Fitting a nanobody to a molybdopterin synthase sulfur carrier subunit

A surface that mixes acidic side chains, hydrophobic patches and loop backbone poses a chemical problem: a binder must cover the greasy parts while compensating polar groups for the water they lose. The site here was such a surface, on the molybdopterin synthase sulfur carrier subunit from Erythrobacteraceae. All structures and binding outcomes were computed rather than measured.

Target sequence: MKQGIRIVYLGRLAEVAGKPESEIGSSFGELDWPDILAVLDNHVADGLADAVRDERVKVALNGAVLADRESLVARNGDEVAFLPPVSGG

Starting nanobody: QGQLVESGGGLVQPGGSLRLSCADAGSTRRPTVMAWYRQAPGKERELVARIIVGDLIDYADFVKGRFTISRDNAKSTLYLQMNSLKPEDTAMYYCARSDYSSRRTLDYWGQGTRVTVSA

Backbone model:
């Protein structure tokens, strides 16, 4: 069984992050929305947490888009994907 | 809001060890960042070590493997194990935490515990 939480950045969010994904630990058992934002801001890249705060960015937990991303709870073995808004360019 | 209480400081000879503790009494939310800072007389406060949710740990370069930060989530307590202490480690050691902020700010600070490394 996989240890940790996988965070996936889709589209231009991968460019902001500087990589397509991150893997982090889950020794606390679960991470919520504020925890994930803190990881992005303190560990991954400047500007990434602000980019995903855009309410048009969707969050998928294990492939299922959350109706309320602020209710996110990620546990060991979970994947959290950030999907950017559709852009004409 | 929550209060941070440091303990474990004291007088120790060079080469000795101390373990600092920081109790977070009164916060209901687990902090996203906890850290140890230190301030020697006449110097600015500097980061020693921090632990970020997601099992991420950063140490200042001067630590060079001598200190270990850890956290006991059940007791809401942050620790700093300090080994191979040197006179230049003499300082007031502060515990700090954030209620979360996208700006990497630490919102709450303890009163500090004094560490003196002297022959």
């Amino acid at each position: 069984m996989k240890q940790g939480i996988r965070i996936v950045y889709l589209g231009r969010l991968a460019e902001v992050a500087g990589k397509p994904e991150s893997e982090i630990g889950s020794s606390f058992g679960e991470l919520d929305w504020p925890d994930i934002l803190a990881v992005l801001d303190n560990h991954v890249a400047d500007g990434l947490a602000d980019a995903v705060r855009d309410e048009r960015v969707k969050v998928a937990l294990n492939g299922a888009v959350l109706a309320d991303r602020e209710s996110l709870v990620a546990r060991n073995g979970d994947e959290v994907a950030f999907l950017p808004p559709v852009s004409g360019g | 809001q929550g209060q941070l209480v440091e303990s474990g400081g004291g007088l120790v000879q060079p080469g000795g060890s101390l373990r600092l503790s920081c109790a977070d009494a009164g916060s209901t939310r687990r902090p996203t960042v906890m850290a140890w800072y230190r301030q020697a007389p006449g110097k600015e406060r500097e980061l020693v070590a921090r632990i970020i949710v997601g099992d991420l740990i950063d140490y200042a370069d001067f630590v060079k493997g001598r200190f270990t930060i850890s956290r006991d989530n059940a007791k809401s307590t942050l620790y700093l194990q300090m080994n191979s202490l040197k006179p230049e480690d003499t300082a007031m050691y502060y515990c700090a935490r954030s209620d979360y902020s996208s700006r990497r700010t630490l919102d709450y600070w303890g009163q500090g515990t004094r560490v003196t490394v002297s022959a």

Numbering ran sequentially along each chain, without an antibody scheme. Initially, all three binder CDR loops touched the target helix spanning Trp33 to His43, and CDR2 also met the target loop from Gly25 to Phe28. Each step modified the incumbent, the best design so far.

The first step, p.Gly54Leu, replaced a CDR2 glycine whose backbone hydrogen-bonded to that of target Gly25. Given this substitution, the variant was expected to roughly equal the incumbent in binding, and it was not kept. Leucine only grazed target Ser27 and the backbone bond disappeared, but gains elsewhere, including a hydrogen bond from binder Tyr100 to target Asp41, may have compensated.

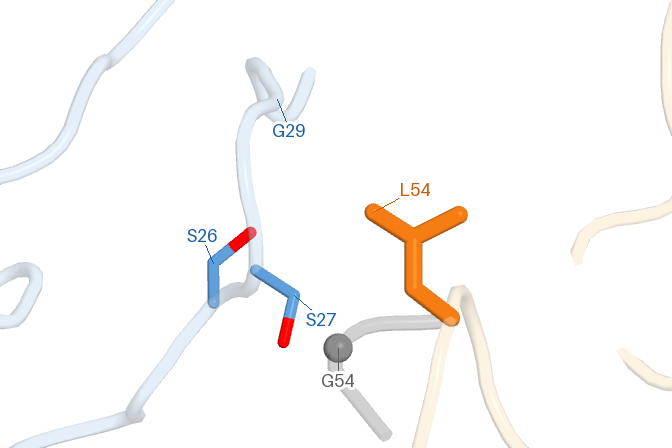
Substitution p.Gly54Leu, with the old binder overlaid on the new pose, the old residue gray, the new side chain orange, and target Ser26, Ser27 and Gly29 blue. The close-ups each come from a single predicted structure, whose polar contacts are dashed; the text follows the consensus of the predictions, so the two can differ.

Next, p.Asp55Leu removed a CDR2 aspartate that lay against target Gly25 and hydrogen-bonded to target Ser26 and Ser27. Incorporating it was predicted to reduce affinity. No reliable pose emerged, plausibly because a hydrocarbon side chain cannot accept hydrogen bonds from that loop.

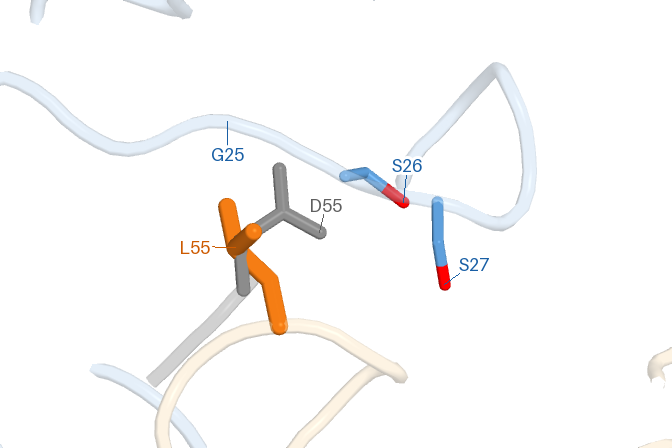
Substitution p.Asp55Leu beside target Gly25, Ser26 and Ser27.

In CDR3, p.Tyr100Asn replaced a ring resting on target Pro34. The modelled variant looked like neither a better nor a worse binder, so the incumbent stayed. Asparagine found no lasting contact, suggesting that the ring contributed little in this pose.

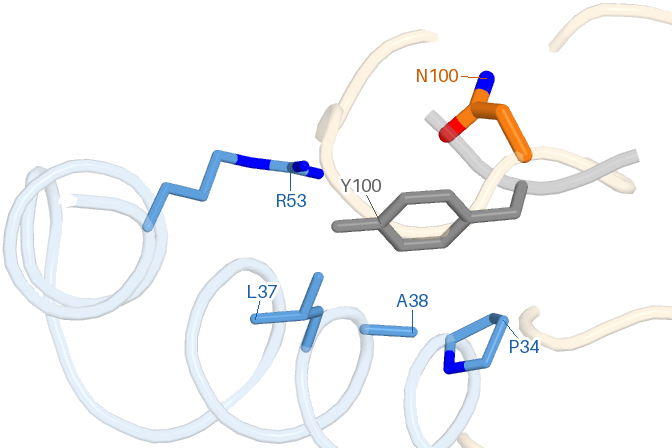
Substitution p.Tyr100Asn with target Pro34, Leu37, Ala38 and Arg53.

With p.Asp55Ala, the aspartate bonded to target Ser26 and Ser27 was cut back to a methyl group. Relative to the incumbent, the variant was predicted to bind worse. Again its placement was uncertain. Since small and large nonpolar residues both lost ground, missing polarity was a likelier cause than crowding.

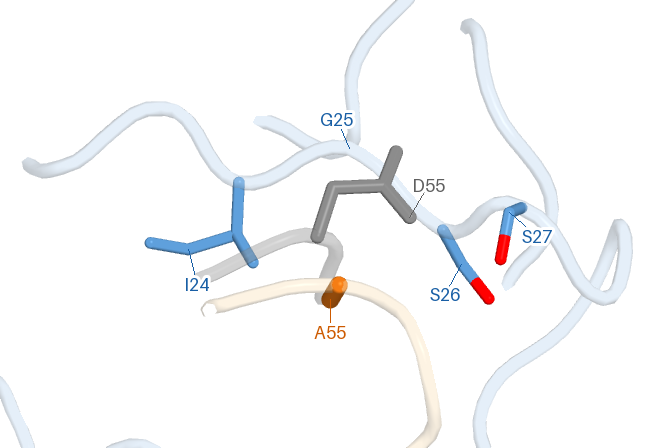
Substitution p.Asp55Ala near target Ile24 through Ser27.

The substitution p.Arg104Gly removed a CDR3 arginine that touched target Asp41 and Asn42 and formed a salt bridge with target Asp46. In its presence, predicted binding appeared greatly enhanced, and the variant became the incumbent. The glycine backbone hydrogen-bonded to target Arg53, and binder Tyr100 engaged target Asp41, although CDR2 lost some bonds to the target loop. Glycine may have let CDR3 settle into a more favorable arrangement.

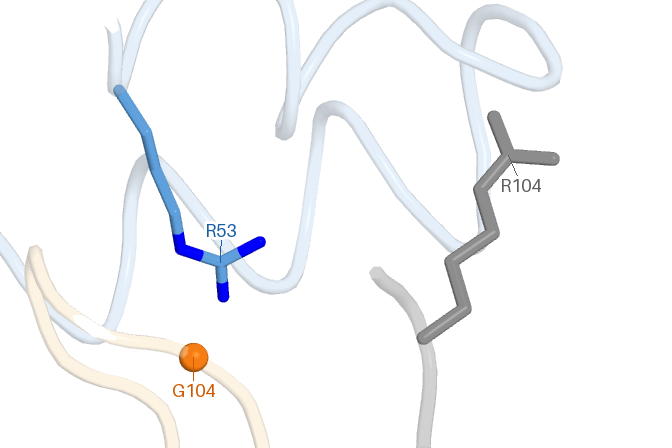
Substitution p.Arg104Gly near target Arg53, with the old binder overlaid on the new pose.

In CDR1, p.Thr32Ile changed a threonine seated against target Pro34 and Asp35. When binding was modelled, the result was a large loss. Isoleucine met target Ala38 instead, the pose shifted, and binder Arg29 lost its salt bridge to target Asp32. A bulkier, nonpolar group probably suited this acidic neighborhood poorly.

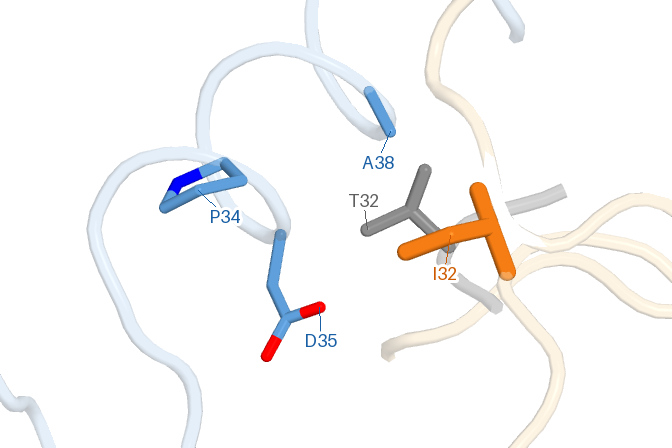
Substitution p.Thr32Ile with target Pro34, Asp35 and Ala38.

Then p.Asp58Asn neutralized a CDR2 residue that only brushed target Asn42. This variant was expected to surpass the incumbent in binding, and it was carried forward. Asparagine remained just as peripheral, but binder Arg50 gained a hydrogen bond to target Asn42. Removing the charge may have freed that arginine or eased repulsion from the acidic target.

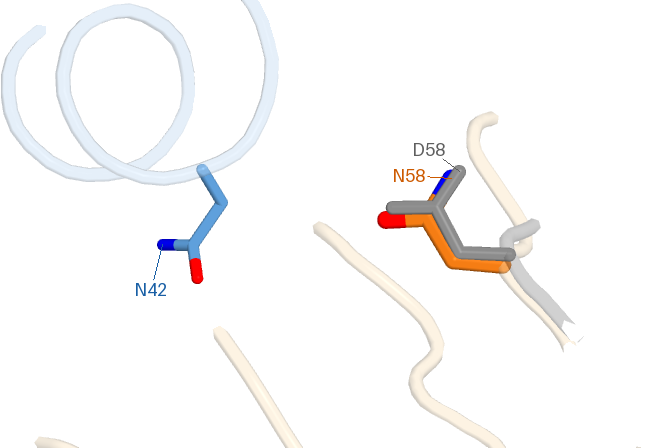
Substitution p.Asp58Asn beside target Asn42.

The reversion p.Gly104Arg replaced the glycine whose backbone bonded to target Arg53. Incorporating it was predicted to reduce affinity sharply. Arginine scarcely reached that residue, and binder Ser102 lost a hydrogen bond to target Trp33. In this background, arginine apparently disturbed the seating of CDR3.

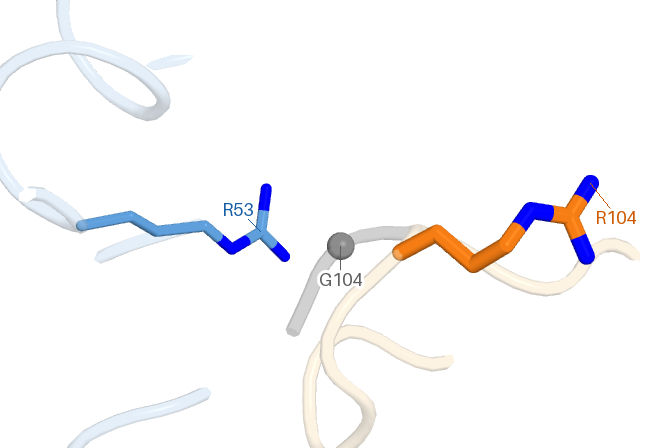
Substitution p.Gly104Arg beside target Arg53.

The next step combined p.Thr32Asn + p.Gly104Arg + p.Leu106Glu + p.Asp107Tyr. The threonine had touched target Pro34 and Asp35 and the glycine target Arg53, while the other two, both in CDR3, had no stable partner. The modelled variant looked like a better binder and became the incumbent. Binder Asn32 hydrogen-bonded to target Asp35 while lying against target Pro34 and Ala38. Binder Arg104 now kept the backbone bond to target Arg53, and binder Ser102 added another, so glycine was not essential to that arrangement. Binder Glu106 and Tyr107 made no steady contact. This step alone could not apportion the credit.

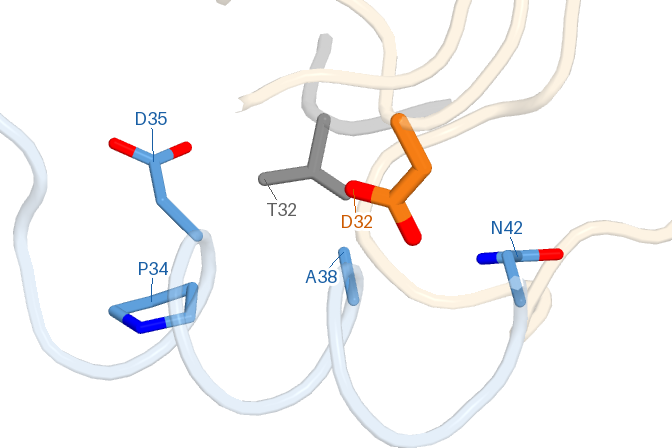
Substitution p.Thr32Asp with target Pro34, Asp35, Ala38 and Asn42.

Before that combination was made, while the incumbent still carried only p.Arg104Gly + p.Asp58Asn, p.Thr32Asp had been tried at the threonine touching target Pro34 and Asp35. The variant was predicted to bind worse and was set aside. The pose shifted and the new aspartate lay against target Ala38, perhaps repelled by target Asp35. The similarly shaped but neutral asparagine of the combined design could donate a hydrogen bond to that carboxylate instead, and the combined design was the one carried onward.

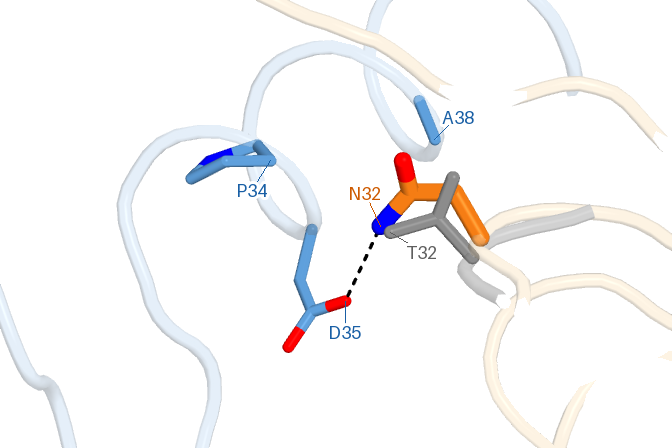
Substitution p.Thr32Asn with target Pro34, Asp35 and Ala38.

Another combination was p.Val33Pro + p.Asp55Ser + p.Tyr100Lys + p.Arg104Trp. The CDR1 valine had skimmed target Ala38 and Asn42, the aspartate held the target loop, the tyrosine lay along the target helix, and the arginine backbone bonded to target Arg53. With these present, predicted binding appeared greatly diminished. No dependable pose was found, so the loss could not be traced to any one substitution.

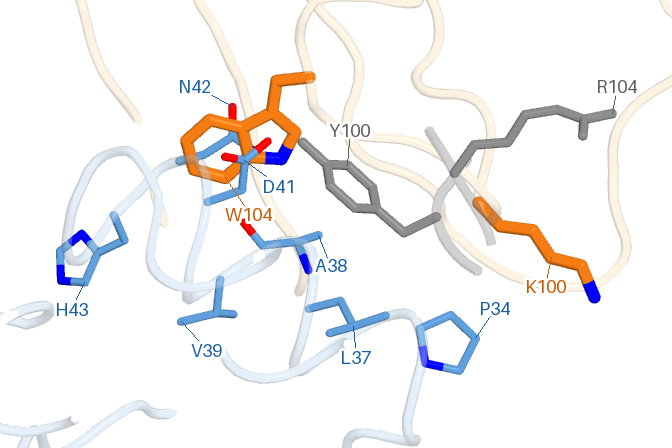
Substitutions p.Tyr100Lys + p.Arg104Trp near target Pro34, Ala38, Asp41 and Asn42, with the variant overlaid on the earlier pose.

In p.Arg29Lys + p.Arg50Ser + p.Leu56Phe + p.Tyr100Leu, the first arginine had paired with target Asp32 and Asp35, and the second with target Asn42. The leucine had touched target Ile24, Val39 and His43, and the tyrosine the target helix. Computed binding showed a large loss against the incumbent. The complex could not be placed with confidence, leaving no contacts to explain the result.

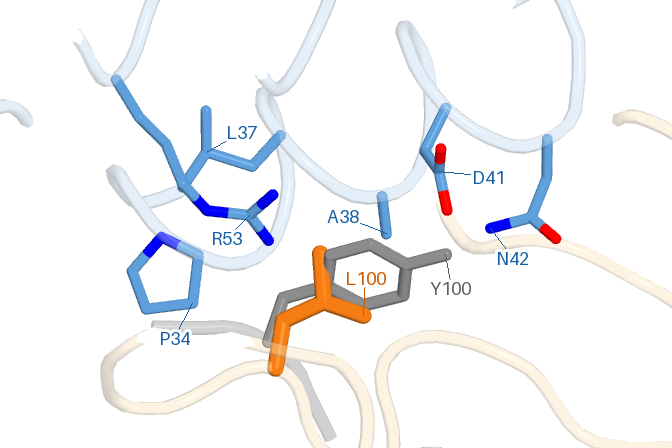
Substitution p.Tyr100Leu with target Pro34, Leu37, Ala38, Asp41, Asn42 and Arg53.

In CDR3, p.Thr105Tyr replaced a threonine hydrogen-bonded to target Arg53. Given this change, the variant was expected to fall far short of the incumbent in binding. Tyrosine found no stable partner, and the backbone bond from binder Arg104 to target Arg53 also vanished. The ring probably could not put its hydroxyl where threonine had.

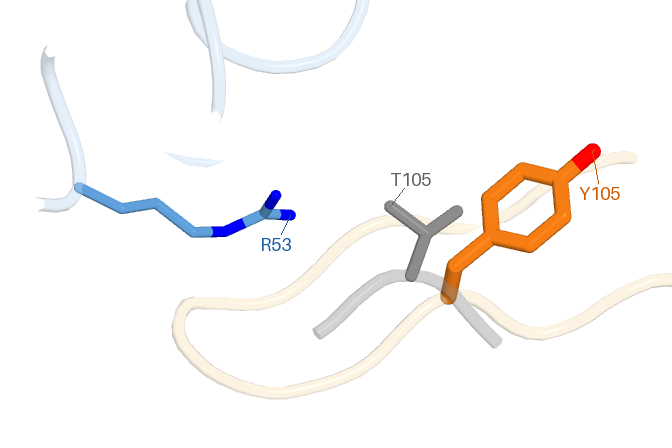
Substitution p.Thr105Tyr beside target Arg53.

Next, p.Tyr100Arg replaced a tyrosine that by now covered target Pro34, Leu37 and Ala38 and hydrogen-bonded to target Asp41 and Asn42. Incorporating it was predicted to lower affinity greatly. The new arginine formed salt bridges with target Asp32 and Asp35, while binder Arg29 lost its bridge to the latter. It seemingly competed for charges already served and abandoned the ring's broad footprint, which had been much smaller when asparagine was tolerated here.

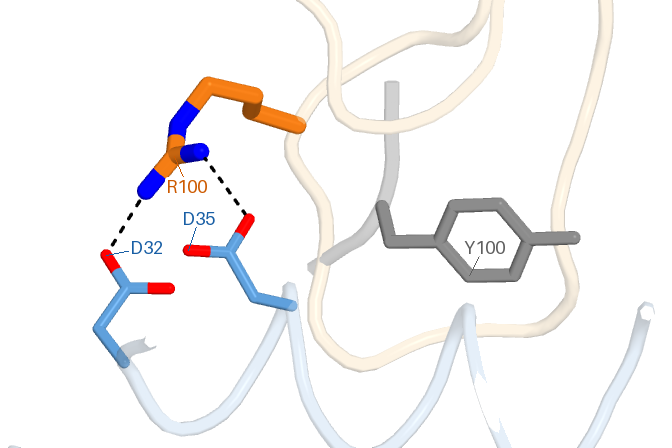
Substitution p.Tyr100Arg near target Asp32 and Asp35, with the old binder overlaid on the new pose.

The reversion p.Asn32Thr removed the amide bonded to target Asp35. The modelled variant looked like a much worse binder. Threonine touched target Pro34 and Asp35 without that hydrogen bond. This isolated binder Asn32 as important in the incumbent, probably because its amide could reach the carboxylate.

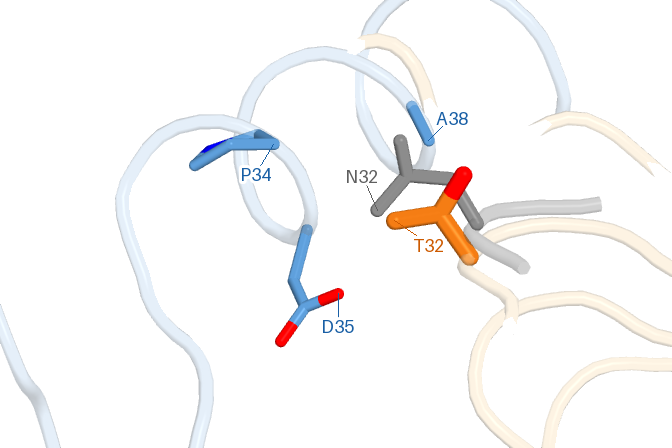
Substitution p.Asn32Thr with target Pro34, Asp35 and Ala38.

In CDR2, p.Val53Leu enlarged a residue nestled against target Leu31 and Asp35. Relative to the incumbent, it was predicted to bind worse. Leucine additionally reached target Phe28 and Val39, but binder Asp55 lost touch with target Gly25. The extra bulk may have nudged CDR2 away from its preferred fit.

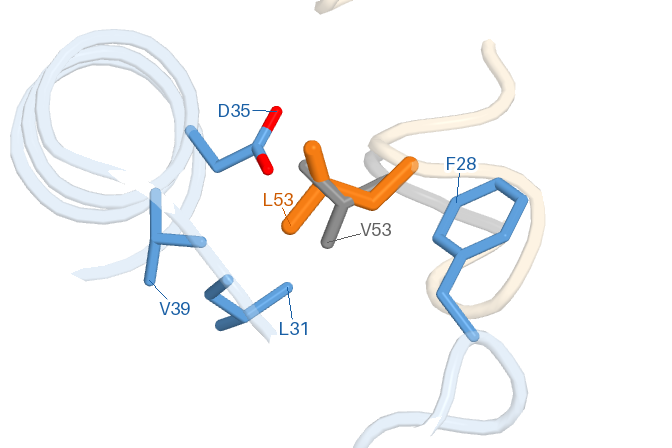
Substitution p.Val53Leu among target Phe28, Leu31, Asp35 and Val39.

The set p.Val33Ala + p.Ile52Phe + p.Val53Ile + p.Asp55Asn changed, respectively, a marginal helix contact and the partners of target Val39 and Asn42, of target Leu31 and Asp35, and of the target loop. In its presence, computed binding appeared much diminished. Binder Phe52 met target Asn42 and His43, and binder Ile53 added target Phe28, but binder Ala33 and Asn55 held nothing steadily. Losing the loop bonds was a plausible cause, though not an isolated one.

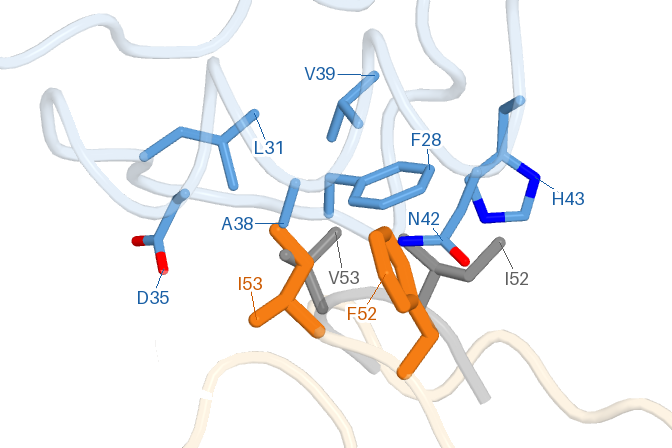
Substitutions p.Val53Ile + p.Ile52Phe with target Phe28, Leu31, Asp35, Val39, Asn42 and His43.

With p.Thr105Ala, the threonine bonded to target Arg53 was shortened. The result for predicted binding was a loss relative to the incumbent. Alanine hardly reached that arginine, and binder Arg104 again lost its backbone bond. As both larger and smaller replacements did this, threonine likely helped to position the neighboring backbone.

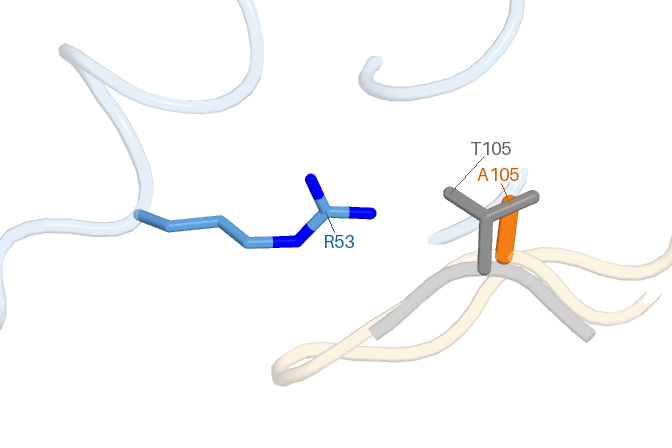
Substitution p.Thr105Ala beside target Arg53.

In p.Arg30Met + p.Asn32His + p.Leu56Asn + p.Ser102Asn, the arginine and asparagine had both engaged target Asp35, the leucine target Ile24, Val39 and His43, and the serine target Trp33, Arg53 and Glu70. The variant was expected to fall far below the incumbent in binding. Histidine kept a hydrogen bond to target Asp35, but the other new residues made glancing contact at most, and the pose shifted. Several losses probably added together.

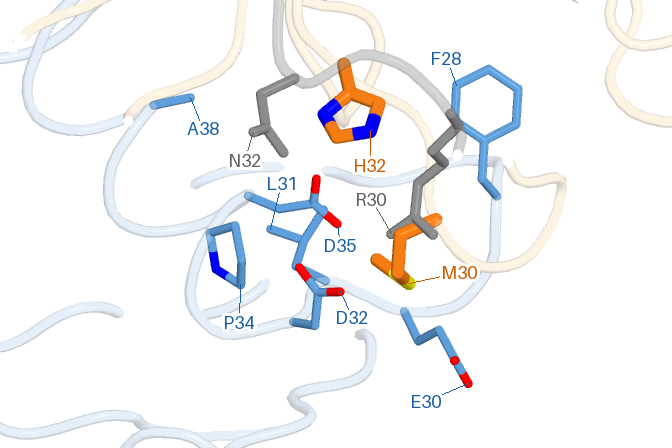
Substitutions p.Asn32His + p.Arg30Met near target Phe28, Asp32, Pro34 and Asp35.

The best design overall carried p.Thr32Asn + p.Asp58Asn + p.Leu106Glu + p.Asp107Tyr, with binder position 104 back at arginine. Its interface was modelled confidently, and it was predicted to bind far better than the start.

Final sequence: QGQLVESGGGLVQPGGSLRLSCADAGSTRRPNVMAWYRQAPGKERELVARIIVGDLINYADFVKGRFTISRDNAKSTLYLQMNSLKPEDTAMYYCARSDYSSRRTEYYWGQGTRVTVSA

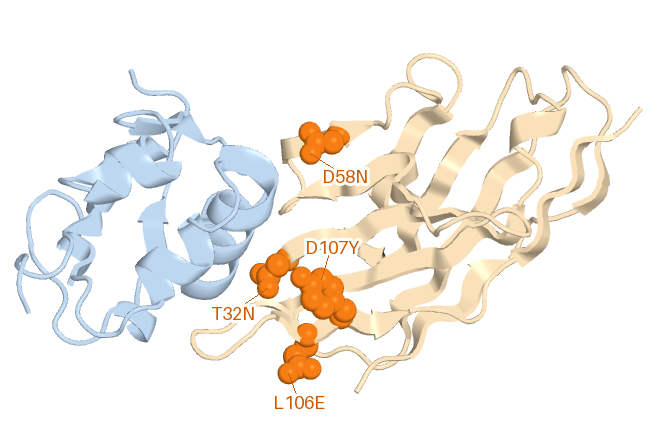
The final complex, with the target pale blue, the binder pale orange, and side chains differing from the start as orange spheres.

The predictions favored a binder whose CDR1 offered Arg29, Arg30 and the neutral donor Asn32 to the acidic patch around target Asp35. In CDR2, they favored Asp55 for the target's serine loop, a neutral Asn58 with Arg50 bonded to target Asn42, and aliphatic residues at binder positions 52, 53 and 56, with valine preferred to leucine at 53. In CDR3, they favored Tyr100 along the target helix, with Thr105 and the nearby backbone holding target Arg53. That backbone contact seemed to matter more than whether binder position 104 was glycine or arginine, and the contributions of binder Glu106 and Tyr107 remained unresolved. The changes to avoid in the binder were nonpolar residues at 55, isoleucine or aspartate at 32, arginine at 100, and loss of the small hydroxyl side chain at 105.